Scientist: The target is a DUF982 domain-containing protein from Rhizobiaceae.

Target sequence: MLNPELLWMSPVTVRMKDGAHQVFASVNDALDFLEGDWAIYRGRNYNRAVQTCRRALNRMTPVAIAREAFIDACQDAGMSAVADELQGAKTGAGGQHSLA

Starting minibinder sequence: MSEEEEDRERIKAMAKRRAREYTEAIGDLEEAIEIVRDKVEKIKRNIKNMKKEVEEAEKKGDKEYAETLRSILEQLKSLLEFQEEVLKELESQ

Backbone model:
Amino acid sequence: MLNPELLWMSPVTVRMKDGAHQVFASVNDALDFLEGDWAIYRGRNYNRAVQTCRRALNRMTPVAIAREAFIDACQDAGMSAVADELQGAKTGAGGQHSLA
Amino acid sequence: MSEEEEDRERIKAMAKRRAREYTEAIGDLEEAIEIVRDKVEKIKRNIKNMKKEVEEAEKKGDKEYAETLRSILEQLKSLLEFQEEVLKELESQ
């Protein structure tokens, strides 16, 4: 069973430059990608994403902040990274955390 | 209350929470504002570029690709709306 505290309520879909899509549903998935398959330059947003994801793994930062940092890094690298920030808000009743 | 008004209120509530999460995680309000402001500007740029890609795909008659790009474009517009509300909440502090 995955650790639910590290899951994102709304996954991030990243469209790679080659047109492939990859879905990231957790801080762990994002960090694996940043540290493993990332073959692009490493700028300020990349470094912040790695740092923030590591802090979230140690429960020092909300997973929602790590998710946004990951999106920022992907977008800065020229990948289309989108998440359904408002889908849960438009269809669900209160208490929805889909924006994390 | 209409369904659209309920959605807008939920978006505002979520943005207030996100703004609080930013100030707590960053520890510096002005730095948090700068991070979100930069994000908003980059999302606007990505939307502009995606609109051009949709136009090119439509000119080629590649309807399936154009439809995929339009879906991504709508998700970017939703993201922009939310992040602008987060920025508004941060700047009001």

All structures and outcomes here are computed predictions, with no experimental measurement behind them.

The first candidate is Ala25→Arg, in the binder's first helix, where alanine rests against target Ile65. How does it fare?

Colleague: It ranks worse than the start, which remains our working design. No reliable bound arrangement emerges, so arginine's contacts are unknown. A long, charged side chain probably fits poorly against this hydrophobic spot.

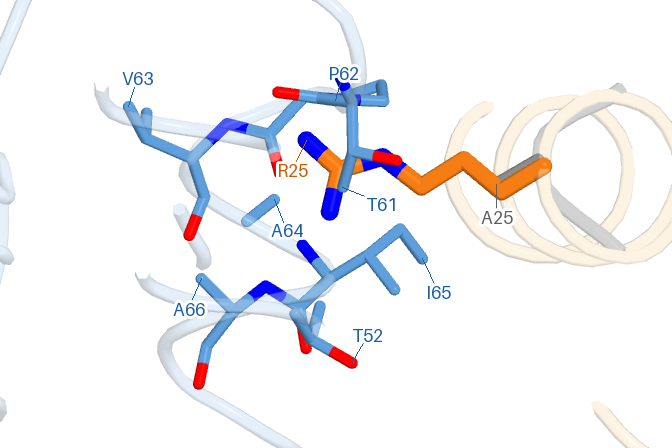
Ala25→Arg is overlaid on the earlier pose, with the old side chain gray, the new one orange, and target residues including Pro62 and Ile65 blue. Only one of the repeated predictions is pictured each time, with dashes for its possible hydrogen bonds; the text goes by what most predictions agree on, which may be fewer bonds.

Scientist: What about Glu3→Asp? This first-helix glutamate has no steady contact with the target.

Colleague: The replacement is predicted to be harmless, but offers no gain and is not kept. Aspartate also lacks a partner, and shortening an acid away from the interface presumably matters little.

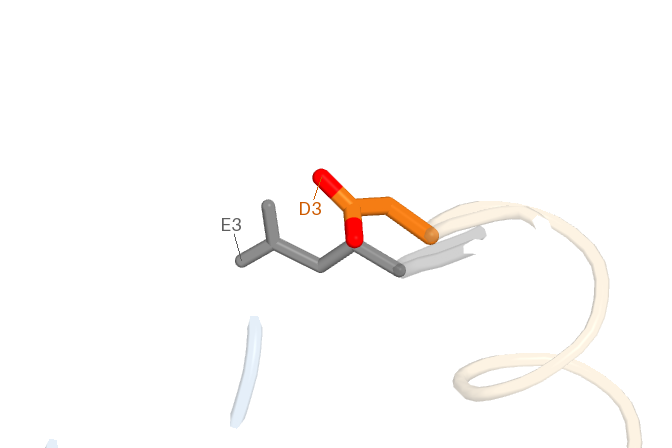
Glu3→Asp is shown with no target residue near enough to draw.

Scientist: Binder Arg18, in the same helix, lies against target Glu68 and forms a salt bridge with it. What does Arg18→Met do?

Colleague: It is predicted to impair binding, and the binder's placement becomes uncertain. Methionine is long and flexible, but the missing positive charge is a likely cost.

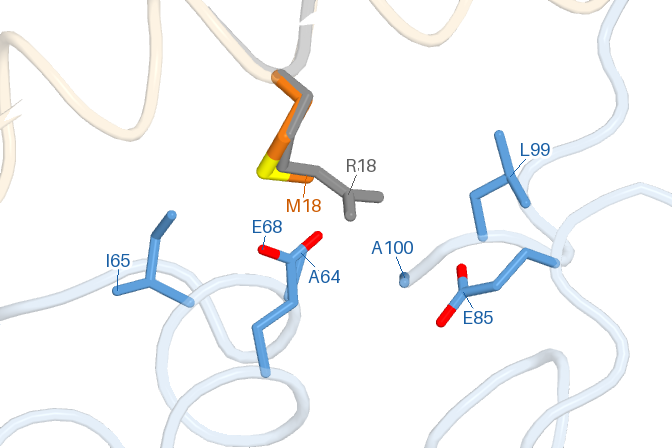
Arg18→Met is overlaid on the earlier pose near target Glu68 and Glu85.

Scientist: In the binder's second helix, Lys39 makes salt bridges to target Glu68 and Asp72, also packing against the latter. And Lys39→Val?

Colleague: That candidate is predicted to bind more weakly, with no dependable pose. Short, uncharged valine can bridge to neither acid, which may explain the loss.

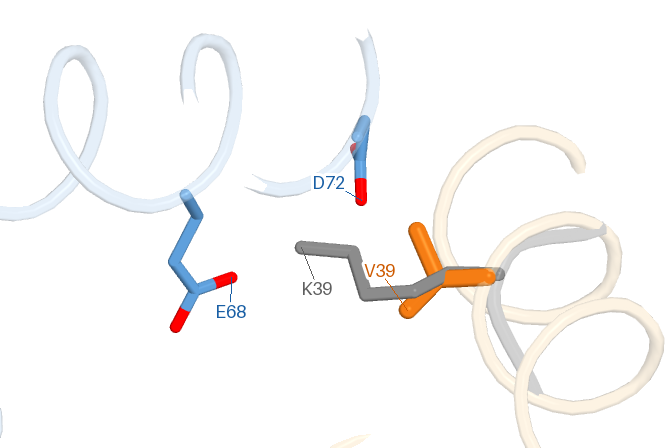
Lys39→Val is overlaid on the earlier pose beside target Glu68 and Asp72.

Scientist: Back at binder Arg18, the salt-bridge partner of target Glu68, how does Arg18→Gln compare?

Colleague: It ranks worse than the working design and cannot be placed with confidence. Glutamine can form hydrogen bonds, so polarity alone seems a poor substitute for charge.

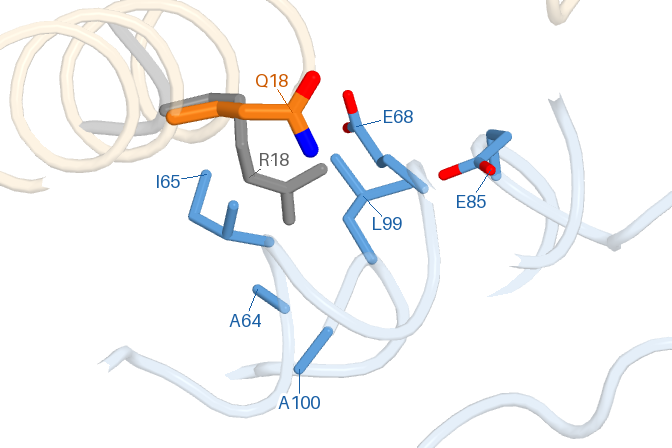
Arg18→Gln appears on the earlier pose with target Ile65, Glu68 and Glu85.

Scientist: Phe82, in the binder's third helix, touches target Leu86. What comes of Phe82→Tyr?

Colleague: This is predicted to destabilize the complex. The new contacts are unresolved, but the added hydroxyl may be costly to bury beside a leucine.

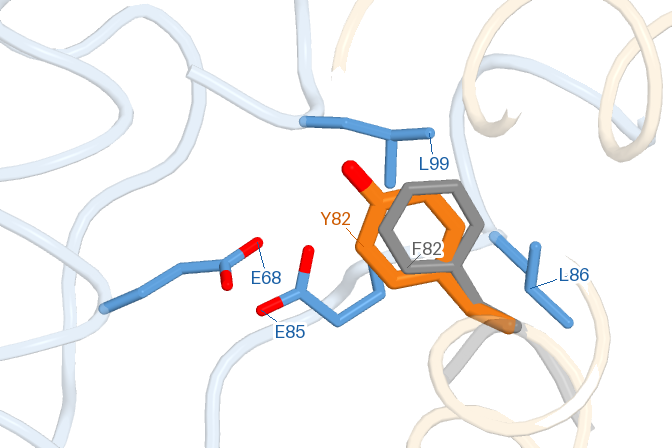
Phe82→Tyr is superimposed on the earlier pose near target Glu85 and Leu86.

Scientist: Glu53→Asn changes a second-helix residue with no lasting target contact. What happens?

Colleague: It is predicted to be harmful, and no convincing pose emerges. The contacts do not explain this result.

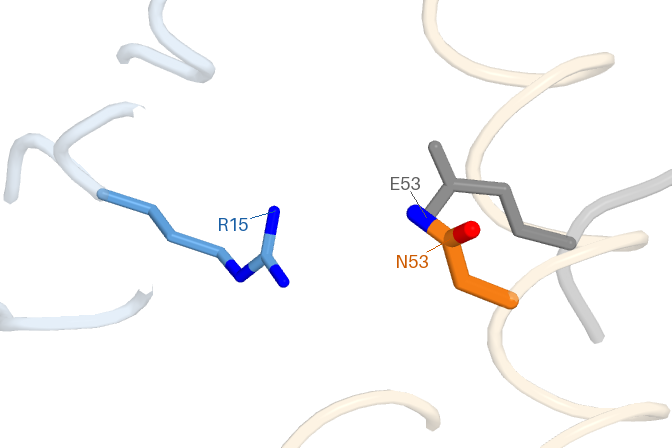
Glu53→Asn is shown with target Arg15.

Scientist: Binder Gln83, in the third helix, hydrogen-bonds to target Glu68. What about Gln83→Asn?

Colleague: The candidate ranks worse, and its position on the target is unclear. Asparagine keeps the amide but is one carbon shorter, perhaps too short to reach the acid.

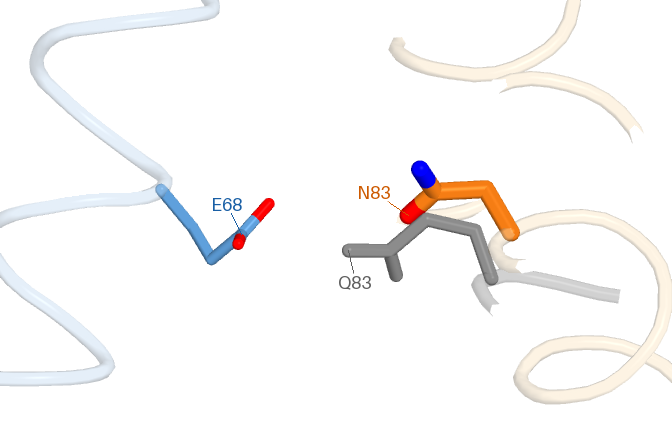
Gln83→Asn is shown beside target Glu68.

Scientist: Ser78, also in the binder's third helix, has no consistent target partner. How does Ser78→Phe do?

Colleague: Weaker binding is predicted, without a trustworthy pose. The bulky ring might crowd its surroundings, though the contacts offer no explanation.

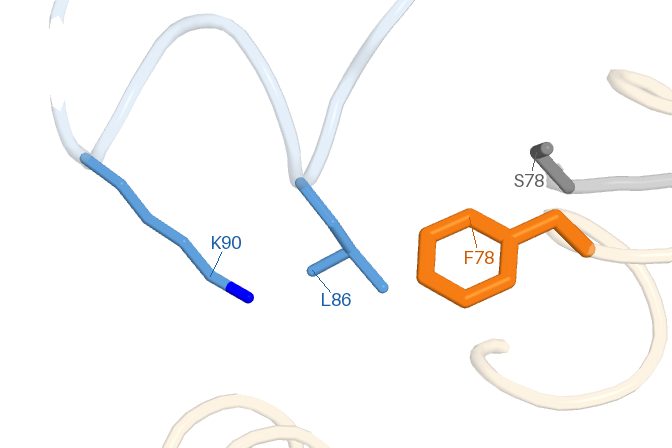
Ser78→Phe is drawn with target Leu86 and Lys90.

Scientist: In the binder's first helix, Tyr22 packs against target Ile65 and Glu68 and hydrogen-bonds to that glutamate. What follows from Tyr22→Ile?

Colleague: It is predicted to impair binding, leaving the bound geometry uncertain. Isoleucine lacks both the broad ring and the hydroxyl, and either loss could matter.

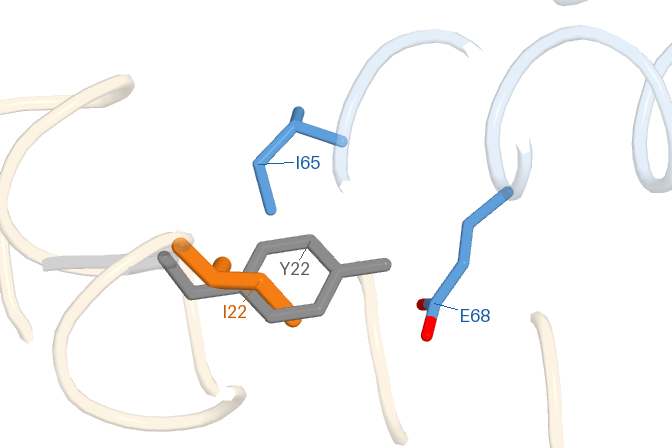
Tyr22→Ile is overlaid on the earlier pose beside target Ile65 and Glu68.

Scientist: Arg18→Phe puts a ring in place of the arginine that pairs with target Glu68. Where does it rank?

Colleague: It ranks worse, with no reliable placement, so the working design is still the starting sequence. Methionine, glutamine and phenylalanine differ in shape and polarity but are all neutral, which points to the lost salt bridge.

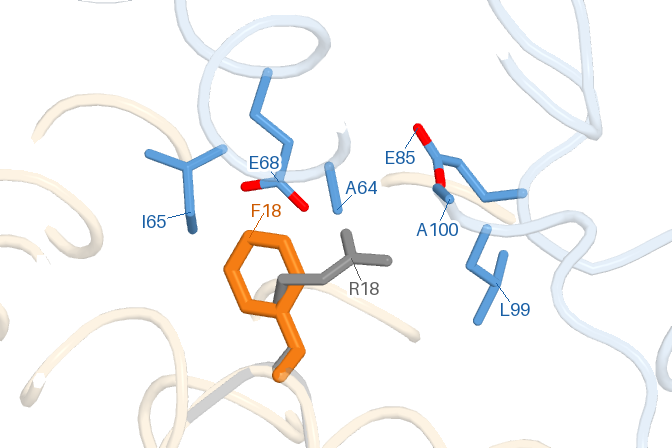
Arg18→Phe is superimposed on the earlier pose near target Glu68 and Glu85.

Scientist: Ile43, in the binder's second helix, only grazes target Gln75. What does Ile43→Tyr do?

Colleague: It is predicted to improve binding and joins the working design. Tyrosine packs against Gln75, probably because its ring reaches farther. Elsewhere, binder Asn46 gains a hydrogen bond to that glutamine, and binder Leu79 settles against target Val82.

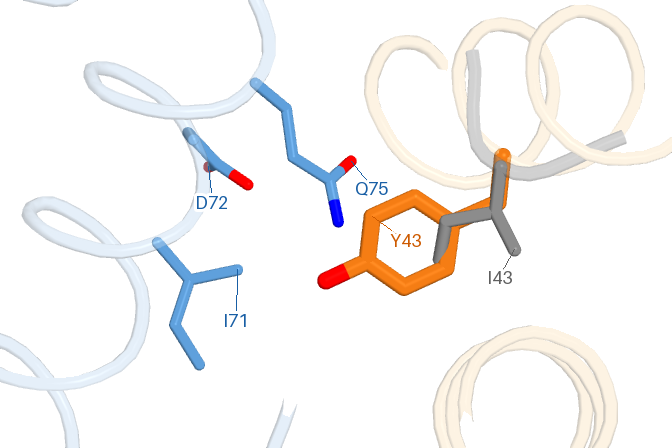
Ile43→Tyr is shown with target Ile71, Asp72 and Gln75.

Scientist: Binder Tyr65, in the third helix, hydrogen-bonds to target Arg15 in the starting design but has no steady contact in the working design. What about Tyr65→Glu?

Colleague: This candidate ranks far better, and the replacement is carried forward with Tyr43. The glutamate forms a salt bridge with target Arg15. Pairing opposite charges likely anchors this part of the helix more firmly than a neutral hydroxyl can.

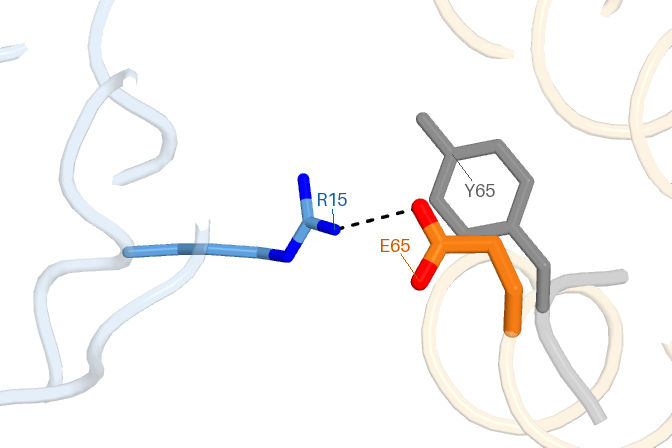
Tyr65→Glu is shown beside target Arg15.

Scientist: Lys42, in the binder's second helix, has a salt bridge to target Asp76. How does Lys42→Leu fare?

Colleague: It is predicted to stabilize the complex, so it enters the working design too. Leucine lies against target Gln75 and Asp76. Binder Tyr43 gains a hydrogen bond to target Asp72, and binder Asn46 gains one to the backbone of target Gln75. Closer packing and these neighboring bonds apparently outweigh the salt bridge.

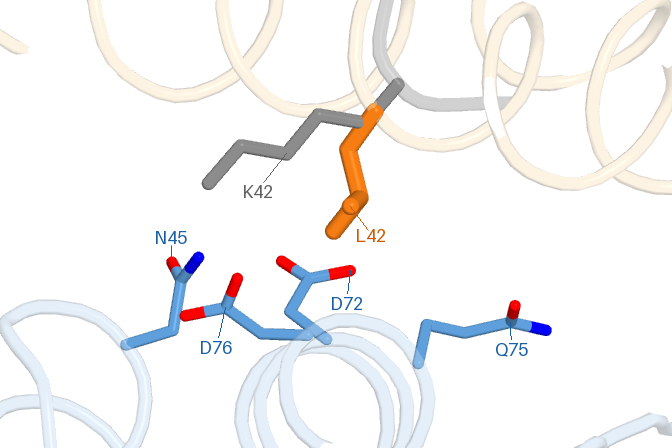
Lys42→Leu is drawn with target Asn45, Asp72, Gln75 and Asp76.

Scientist: Glu21, in the binder's first helix, sits against target Pro62 and Ile65. What is the effect of Glu21→Arg?

Colleague: The candidate is predicted to bind much more weakly, so glutamate stays. No dependable pose emerges. Arginine may be too bulky here, or may repel binder Arg18 a helical turn away.

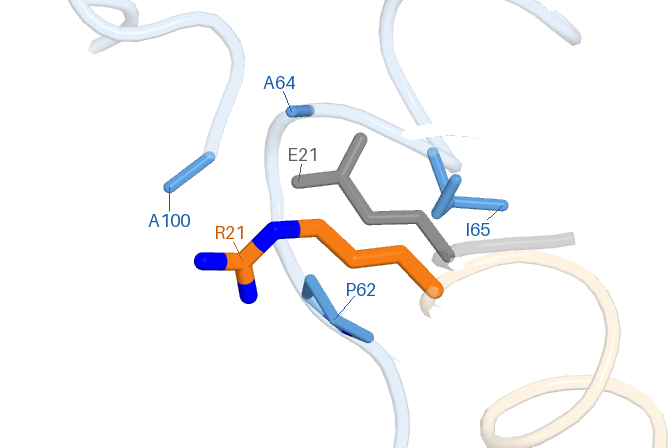
Glu21→Arg is shown near target Pro62, Ala64 and Ile65.

Scientist: Binder Met14, in the same helix, contacts target Glu85 and Ala89. And Met14→Tyr?

Colleague: It ranks about the same and is not adopted. Tyrosine makes no steady target contact, while binder Arg18 no longer sits close to the like-charged target Arg67. Lost packing and eased repulsion might cancel out.

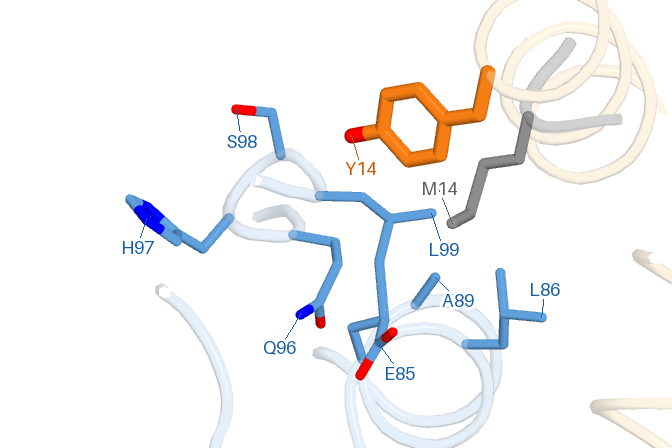
Met14→Tyr is shown with target Glu85, Leu86 and Ala89.

Scientist: Which design is best overall?

Colleague: The one combining Ile43→Tyr, Tyr65→Glu and Lys42→Leu. It ranks far better than the start, and its interface is predicted with confidence.

Its sequence is: MSEEEEDRERIKAMAKRRAREYTEAIGDLEEAIEIVRDKVELYKRNIKNMKKEVEEAEKKGDKEEAETLRSILEQLKSLLEFQEEVLKELESQ

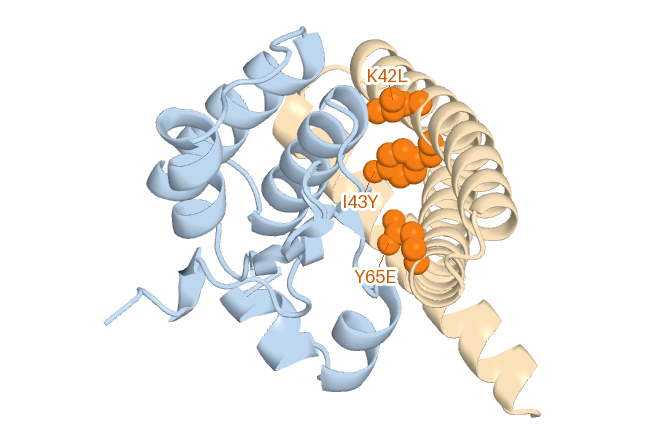
The whole final complex has the target in pale blue and the binder in pale orange, with side chains that differ from the start as orange spheres.

Scientist: So what does this target want from a binder?

Colleague: The predictions favor charged and hydrogen-bonding partners around target Glu68. Binder Arg18 and Lys39 supply long, positive side chains, also bridging to target Glu85 and Asp72 respectively, while binder Tyr22 and Gln83 supply hydrogen bonds. Target Arg15 is best served by an acid at binder position 65.

Around target Gln75, the predictions favor close packing from leucine at binder position 42 and tyrosine at 43, supported by hydrogen bonds from binder Asn46. That holds even at the cost of a salt bridge, so each charge pair needs judging in its own setting. Further packing comes from binder Glu21 and Tyr22 against target Ile65, and from binder Leu76 and Leu79 against target Val82, although no candidate probes those two leucines.

On the binder, the predictions argue against removing the positive charge at 18 or 39, shortening Gln83, trading Tyr22 for isoleucine, adding a hydroxyl to Phe82, or placing arginine at 21 or 25. Positions without steady target contacts also deserve care, since both Glu53→Asn and Ser78→Phe rank worse.